User: The target is the YbjN domain-containing protein from Prevotella.

Target sequence: MTNVDLMKEFLSSQGFKYEQDEDNDIFFKYQMRNFIFMGSDNDETFLRLVMPGVFDVTEDNRAGVLEATNAVSVSMKVVKATIVNDNVWLSAELLIDSTPVFDDIIPRVLDILLAAQQEFYKQIN

Starting binder: MKIILHFSKSLKEAFEVQERLLEKYKEENPDKSVKSDIIPARFVDPEDEDDIDFLFNGNGDEEVVIEKDDDDDDPDGKWVTFFIIR

This is the structural model for those sequences.
């Protein structure tokens, strides 16, 4: 099974809806946040899960945003906090082995991304 | 499961609300888990309570009650502090 197949199986087993696009990205919502599982990477050695668009970036707040993204990256494992266009994206990127256990990995990564969002808001507040 | 939403104009207000109401809801519900997060208001449609139910419950059979905080001063606020009482 591919990582995309494993992700769909996980989401279905938890009762969460998802949409798959033509590039095999999986879009789903979890606890009122939008997530994308990046199937379009086409790399079975990595798992990449993103929470897009968590904070609007302007000229006036950009310096503070950069400090907050750095603070999140310093204090939390696994997570990248980056500016993409005019918004902050949170992503988790994992090197995985050939037999990943999604029932263990995905809930832990989701929890890390939720916590990273809250930490980012604490840093920018 | 009860989900409570509170809208605020600013992130500072959202954190102040969270600190105050989290302790209140824990005191009112000592035998339950109370959790809270802050999100942008654009992430939630408060008029679509069935969608909110699904997003926290999936296809599970747990009953969900969604409430809005009656003390909300800013229903057009850009931030939501939500509470999950389970």
């Amino acid at each position: 099974m591919t990582n995309v197949d494993l992700m769909k199986e996980f989401l279905s087993s938890q009762g969460f809806k998802y949409e798959q696009d033509e590039d095999n990205d999986i879009f789903f919502k979890y606890q009122m946040r939008n997530f994308i599982f990046m199937g379009s990477d086409n790399d079975e050695t990595f798992l990449r899960l993103v929470m897009p668009g968590v904070f609007d970036v302007t000229e006036d707040n950009r310096a503070g945003v950069l400090e907050a993204t750095n603070a999140v990256s310093v204090s939390m494992k696994v997570v990248k906090a980056t500016i993409v266009n005019d918004n902050v994206w949170l992503s988790a990127e994992l090197l995985i082995d050939s037999t990943p256990v999604f029932d263990d990995i995905i809930p832990r990564v989701l929890d890390i991304l939720l916590a990273a969002q809250q930490e980012f808001y604490k840093q920018i507040n | 499961m009860k989900i409570i939403l509170h809208f605020s104009k600013s992130l500072k207000e959202a954190f102040e609300v969270q600190e105050r109401l989290l302790e209140k809801y824990k005191e009112e519900n000592p035998d339950k888990s109370v959790k809270s997060d802050i999100i942008p208001a654009r992430f939630v449609d408060p008029e679509d309570e069935d969608d909110i139910d699904f997003l926290f419950n999936g296809n599970g059979d747990e009953e969900v009650v969604i409430e809005k905080d009656d003390d909300d001063d800013d229903p057009d606020g850009k931030w939501v502090t939500f509470f999950i009482i389970r």

Advisor: All structures and binding outcomes here are computed predictions, not measurements.

User: What happens with Leu5Asn and Leu11Tyr in the binder?

Advisor: Leu5, in the first strand, grazes target Met32, while Leu11, in the first helix, rests against target Tyr121 and Asn125. The pair is predicted to be deleterious. Asn5 makes no lasting contact and Tyr11 keeps the leucine's partners, but the binder shifts. Despite new contacts elsewhere, its Lys12 loses a hydrogen bond to target Asn125, and its Phe15 leaves target Tyr121 and Lys122. The bulkier tyrosine may displace the helix, though either replacement could be responsible.

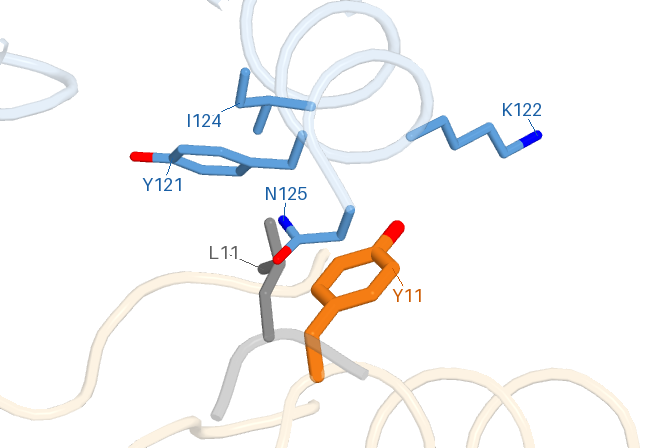
Leu11Tyr is shown with the old side chain in gray, the new one in orange, and target Tyr121, Lys122, Ile124 and Asn125 in blue. Throughout, dashed lines are the polar contacts of just the one model drawn; the description keeps to bonds found in a majority of the models.

User: What about Ser33Thr?

Advisor: Ser33 sits in the binder's second strand, with no stable target contact. The replacement is predicted to be neutral, so the baseline stays. Threonine also lies away from the target, probably leaving its extra methyl group nothing to act on.

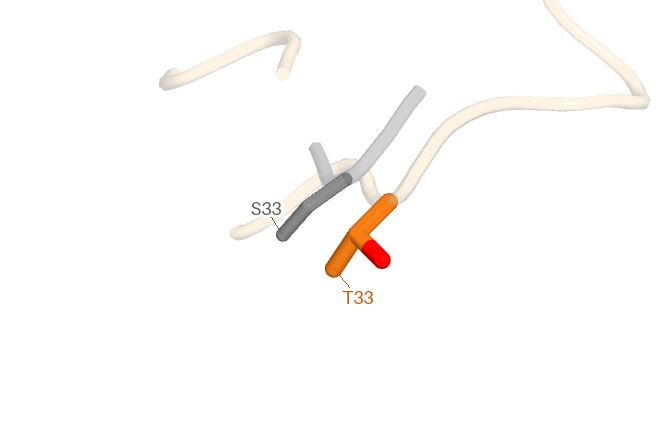
Ser33Thr is shown, with no target residue near enough to draw.

User: And Phe82Glu?

Advisor: Phe82, in the binder's fourth strand, lies against target Met32 and Arg33. The modelled interaction is about as strong as before, and the replacement is not kept. Glutamate only brushes those residues. Elsewhere, binder Ile3 reaches target Met32 and binder Asp50 pairs with target Lys17, while binder Phe54 leaves target Phe16 and Lys17. Gains and losses may cancel.

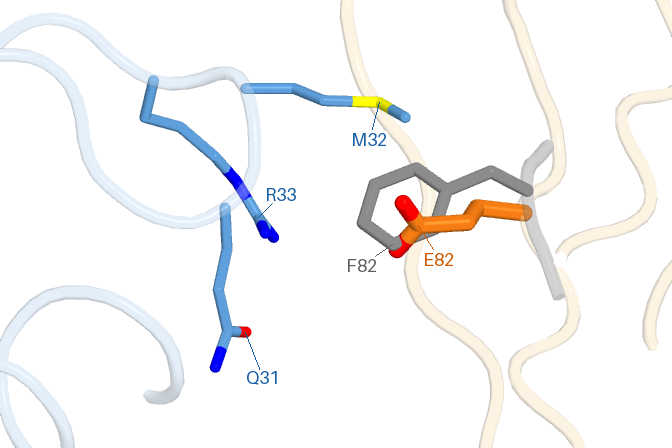
Phe82Glu is shown beside target Gln31, Met32 and Arg33.

User: How does Ile39Met fare?

Advisor: Ile39, in the binder's second strand, touches target Met32 and Arg33. This design is predicted to bind more weakly. Methionine keeps both partners, while binder Phe82 loses target Met32 and binder Pro40 gains target Tyr121. A flexible, unbranched side chain may support the strand less well than isoleucine, which branches at its beta carbon.

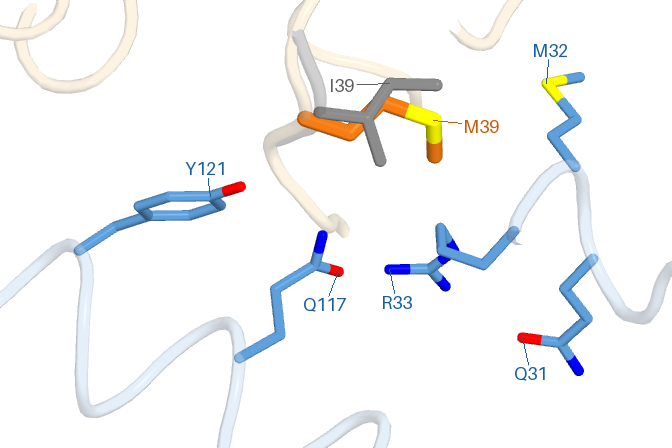
Ile39Met is shown with target Gln31, Met32, Arg33, Gln117 and Tyr121.

User: What do Leu11Ala and Leu55Met do together?

Advisor: Binder Leu11 contacts target Tyr121 and Asn125. Leu55, in the second helix, touches target Lys29 and Met32 and shares a backbone hydrogen bond with target Gln31. The combination is predicted to be harmful. Met55 preserves those contacts, but Ala11 loses Tyr121 and only skims Asn125, which also parts from binder Lys12 and Phe15. Lost hydrophobic bulk at position 11 is a plausible cause, although this design does not isolate it.

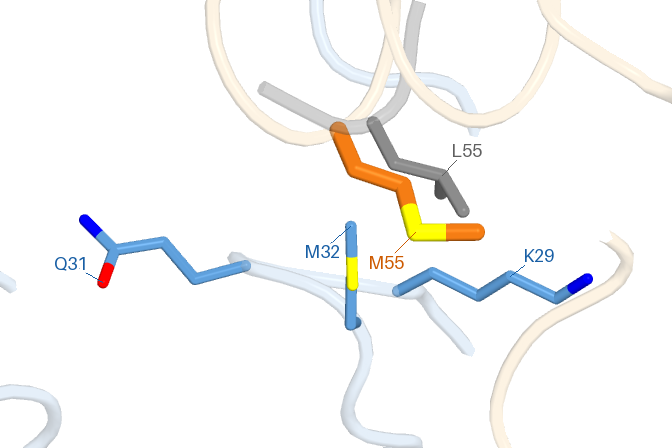
Leu55Met is shown next to target Lys29, Gln31 and Met32.

User: What about reversing a charge with Arg42Glu?

Advisor: From a binder loop, Arg42 forms a salt bridge with target Asp56 and a hydrogen bond to the backbone of target Gly53. The reversal is predicted to be harmless, and the baseline is unchanged. Glu42 has no steady partner, suggesting that the arginine's bonds add little, perhaps because water competes for them.

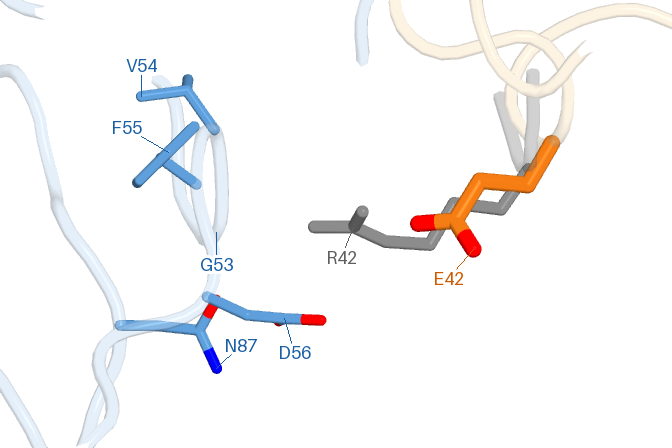
Arg42Glu is shown with target Gly53, Val54, Phe55, Asp56 and Asn87.

User: And Ile52Trp?

Advisor: Ile52, in the binder's second helix, makes only glancing contact with target Met32. The replacement is predicted to be beneficial, and this design becomes the baseline. Trp52 itself has no persistent target contact here. However, binder Asp45 and Asp48 gain salt bridges to target Lys29, while binder Phe54 leaves target Phe16 and Lys17, and binder Leu55 leaves target Met32. The large ring may act indirectly, settling the helix so that acidic side chains face Lys29.

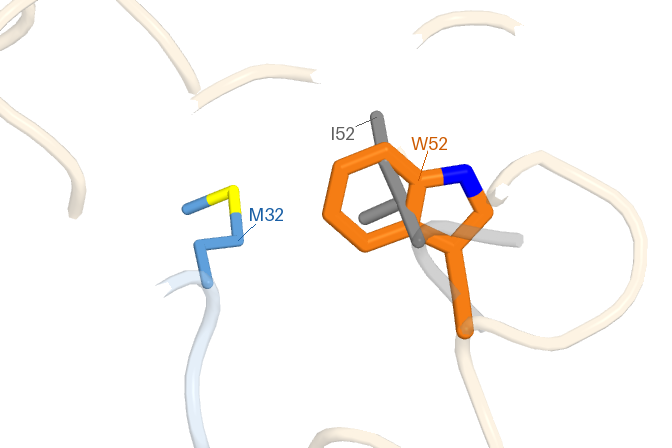
Ile52Trp is shown near target Met32.

User: What comes of Phe43Asn with Leu55Gln?

Advisor: The binder's loop residue Phe43 leans on target Arg33, and its Leu55 still touches target Lys29 and bonds to the backbone of target Gln31. The modelled interaction gets stronger, so both replacements join Trp52 in the baseline. Asn43 and Gln55 each form a hydrogen bond to the backbone of target Met32, and Gln55 retains the leucine's contacts, though binder Asp45 loses its salt bridge. The amides probably satisfy exposed backbone groups in this target loop, but neither can be credited alone.

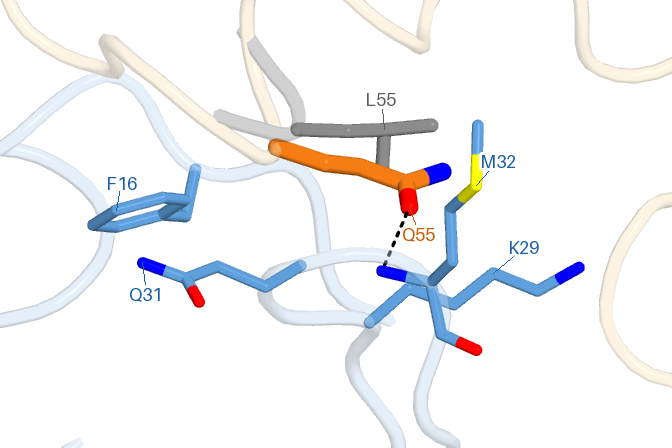
Leu55Gln is shown among target Phe16, Lys29, Gln31 and Met32.

User: How does Ile39Val compare?

Advisor: Binder Ile39 still meets target Met32 and Arg33. Predicted binding is essentially unchanged, so isoleucine stays. The shorter valine reaches only Arg33. Since valine is tolerated and methionine is not, beta branching may matter more here than touching Met32.

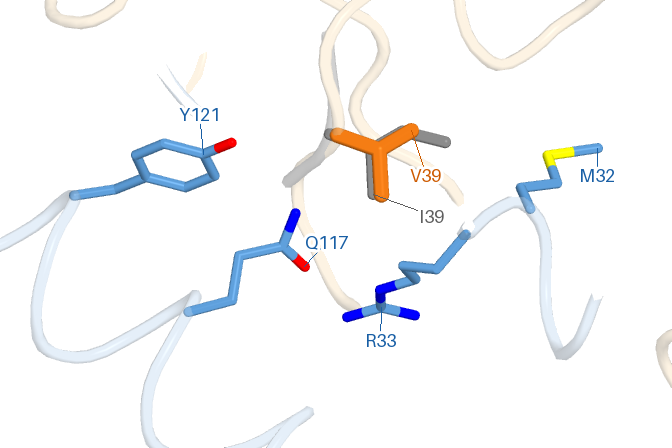
Ile39Val is shown with target Met32, Arg33, Gln117 and Tyr121.

User: What about Asn43Phe and Gln55Asn?

Advisor: Both binder residues bond to the backbone of target Met32, and Gln55 also contacts target Lys29 and Gln31. Together the replacements are predicted to be deleterious. Phe43 returns to target Arg33 and makes a backbone hydrogen bond to Lys29, while Asn55 bonds to the backbone of target Tyr30, Gln31 and Met32. However, binder Leu5 and Ile39 lose Met32, and binder Asp48 loses its salt bridge. The shorter amide may draw the helix into a poorer fit, or the loss of Asn43 may be what matters.

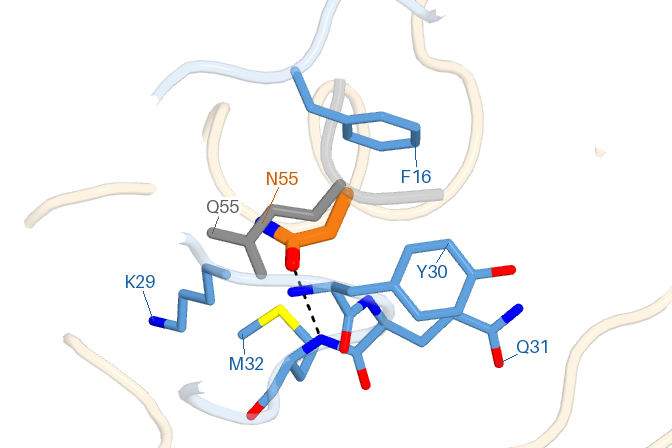
Gln55Asn is shown with target Phe16, Lys29, Tyr30, Gln31 and Met32.

User: What happens with Glu13Lys and Asp37Ala?

Advisor: Glu13, in the binder's first helix, has no regular target partner. Asp37, in its second strand, touches target Gln118 and forms a salt bridge with target Arg33. The pair is predicted to be neutral and is not carried forward. Lys13 stays off the interface, and Ala37 hardly reaches the aspartate's partners. Either the salt bridge is dispensable or the replacements offset each other.

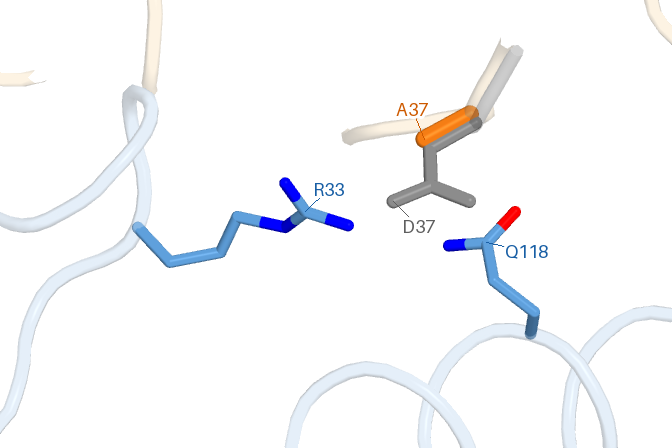
Asp37Ala is shown beside target Arg33 and Gln118.

User: And Asp37Ala alone?

Advisor: Binder Asp37 starts with the same contacts to target Arg33 and Gln118. On its own the replacement is predicted to be harmless, leaving the baseline as it is. Alanine again only grazes both, so the salt bridge appears to contribute little, with no compensation from binder Lys13 needed.

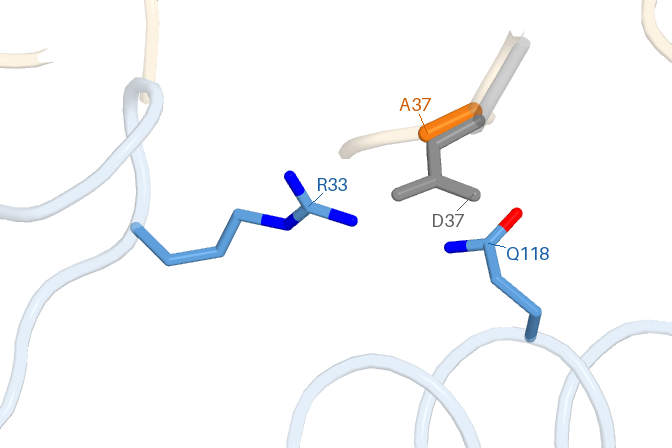
Asp37Ala is shown with target Arg33 and Gln118.

User: What do Asp50Glu and Arg86Gln do?

Advisor: Asp50 is in the binder's second helix and Arg86 ends its fourth strand, and neither consistently touches the target. The modelled interaction holds level, and the baseline stays. The new side chains find no partners either, which probably explains the result.

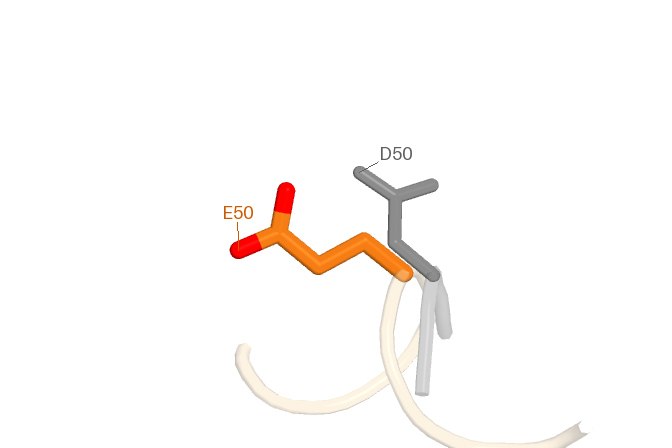
Asp50Glu is shown, with no target residue within drawing range.

User: How about Gln18Tyr with Glu49Lys?

Advisor: These lie in the binder's first and second helices, respectively, without stable target contacts. The design is predicted to bind more weakly. Neither new residue engages the target, yet binder Leu5 and Ile39 lose target Met32, and binder Lys12 loses target Asn125, while binder Asp51 gains target Lys29 and Met32. The effect seems indirect, and the contacts do not reveal its cause.

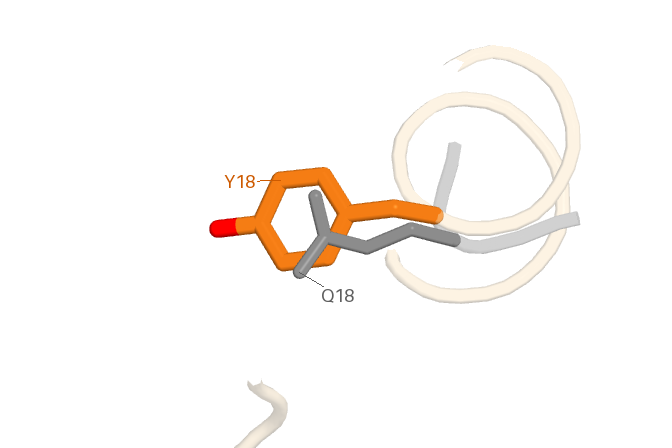
Gln18Tyr is shown, with no target residue close enough to include.

User: What about Lys12Tyr?

Advisor: Lys12, in the binder's first helix, makes a backbone hydrogen bond to target Asn125. The replacement is predicted to be neutral and is not adopted. Tyr12 makes the same bond, presumably because a main-chain interaction depends little on the side chain.

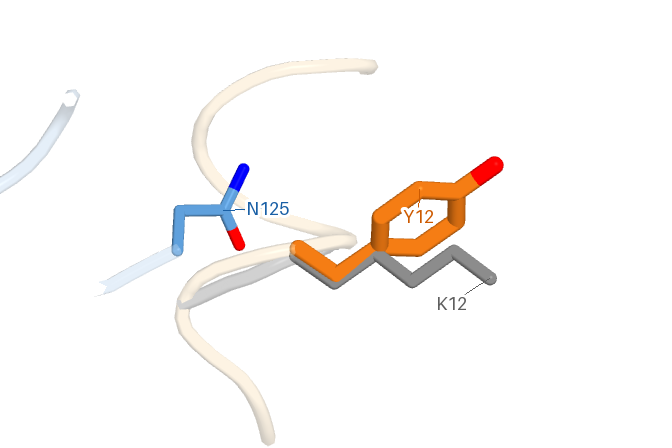
Lys12Tyr is shown next to target Asn125.

User: And Ile39Pro with Asp48Glu?

Advisor: Binder Ile39 sits against target Met32 and Arg33, while Asp48, in the second helix, forms a salt bridge with target Lys29. The modelled interaction gets weaker. Both new residues keep those partners, and binder Ile38 and Pro40 gain contacts, but binder Lys12, Arg42 and Asn43 lose their hydrogen bonds to the target. Proline may distort the strand and the loop after it, though the longer glutamate could also contribute.

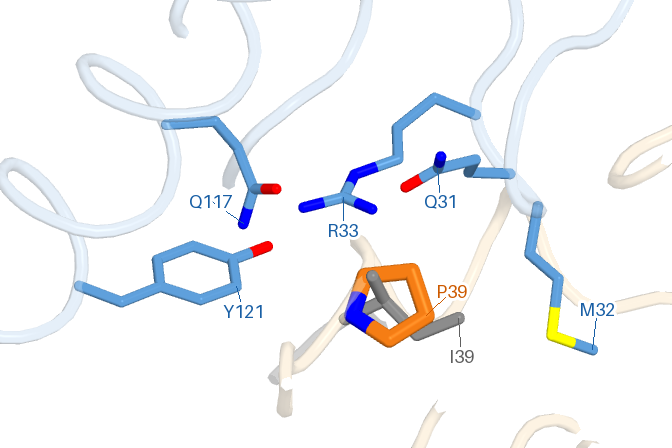
Ile39Pro is shown among target Gln31, Met32, Arg33, Gln117 and Tyr121.

User: Which design is best overall?

Advisor: The baseline carrying Phe43Asn, Ile52Trp and Leu55Gln leads, and it is predicted to bind more tightly than the starting binder.

Its sequence: MKIILHFSKSLKEAFEVQERLLEKYKEENPDKSVKSDIIPARNVDPEDEDDWDFQFNGNGDEEVVIEKDDDDDDPDGKWVTFFIIR

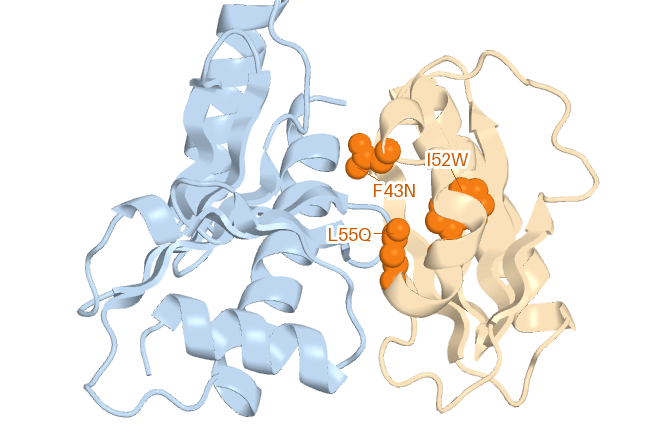
The whole final complex is shown with the target in pale blue, the binder in pale orange, and side chains that differ from the start as orange spheres.

User: What does this target want from a binder?

Advisor: The predictions favor a close fit around target Lys29 through Arg33. In the confidently modelled final interface, binder Leu5, Ile39, Val44, Trp52 and Phe56 surround the side chain of target Met32, although the tryptophan's contact is not steady when first introduced. The favored choices on the binder are tryptophan at 52, a beta-branched hydrophobic residue at 39, and the amides Asn43 and Gln55 together, bonding to that methionine's backbone. Acidic binder residues at 48 and 51 pair with target Lys29 and Lys17, respectively.

A second patch, around target Tyr121, takes hydrophobic side chains from binder Leu11, Phe15 and Trp79. Leucine looks safest at 11, since designs with a larger or smaller residue there have weaker predicted binding, though each carries another replacement.

The predictions argue against methionine at binder position 39 and, less certainly, against proline there, Asn43Phe with Gln55Asn, and Gln18Tyr with Glu49Lys. They show little preference for keeping the salt bridges of binder Asp37 and Arg42 or the side chains of its Lys12 and Phe82.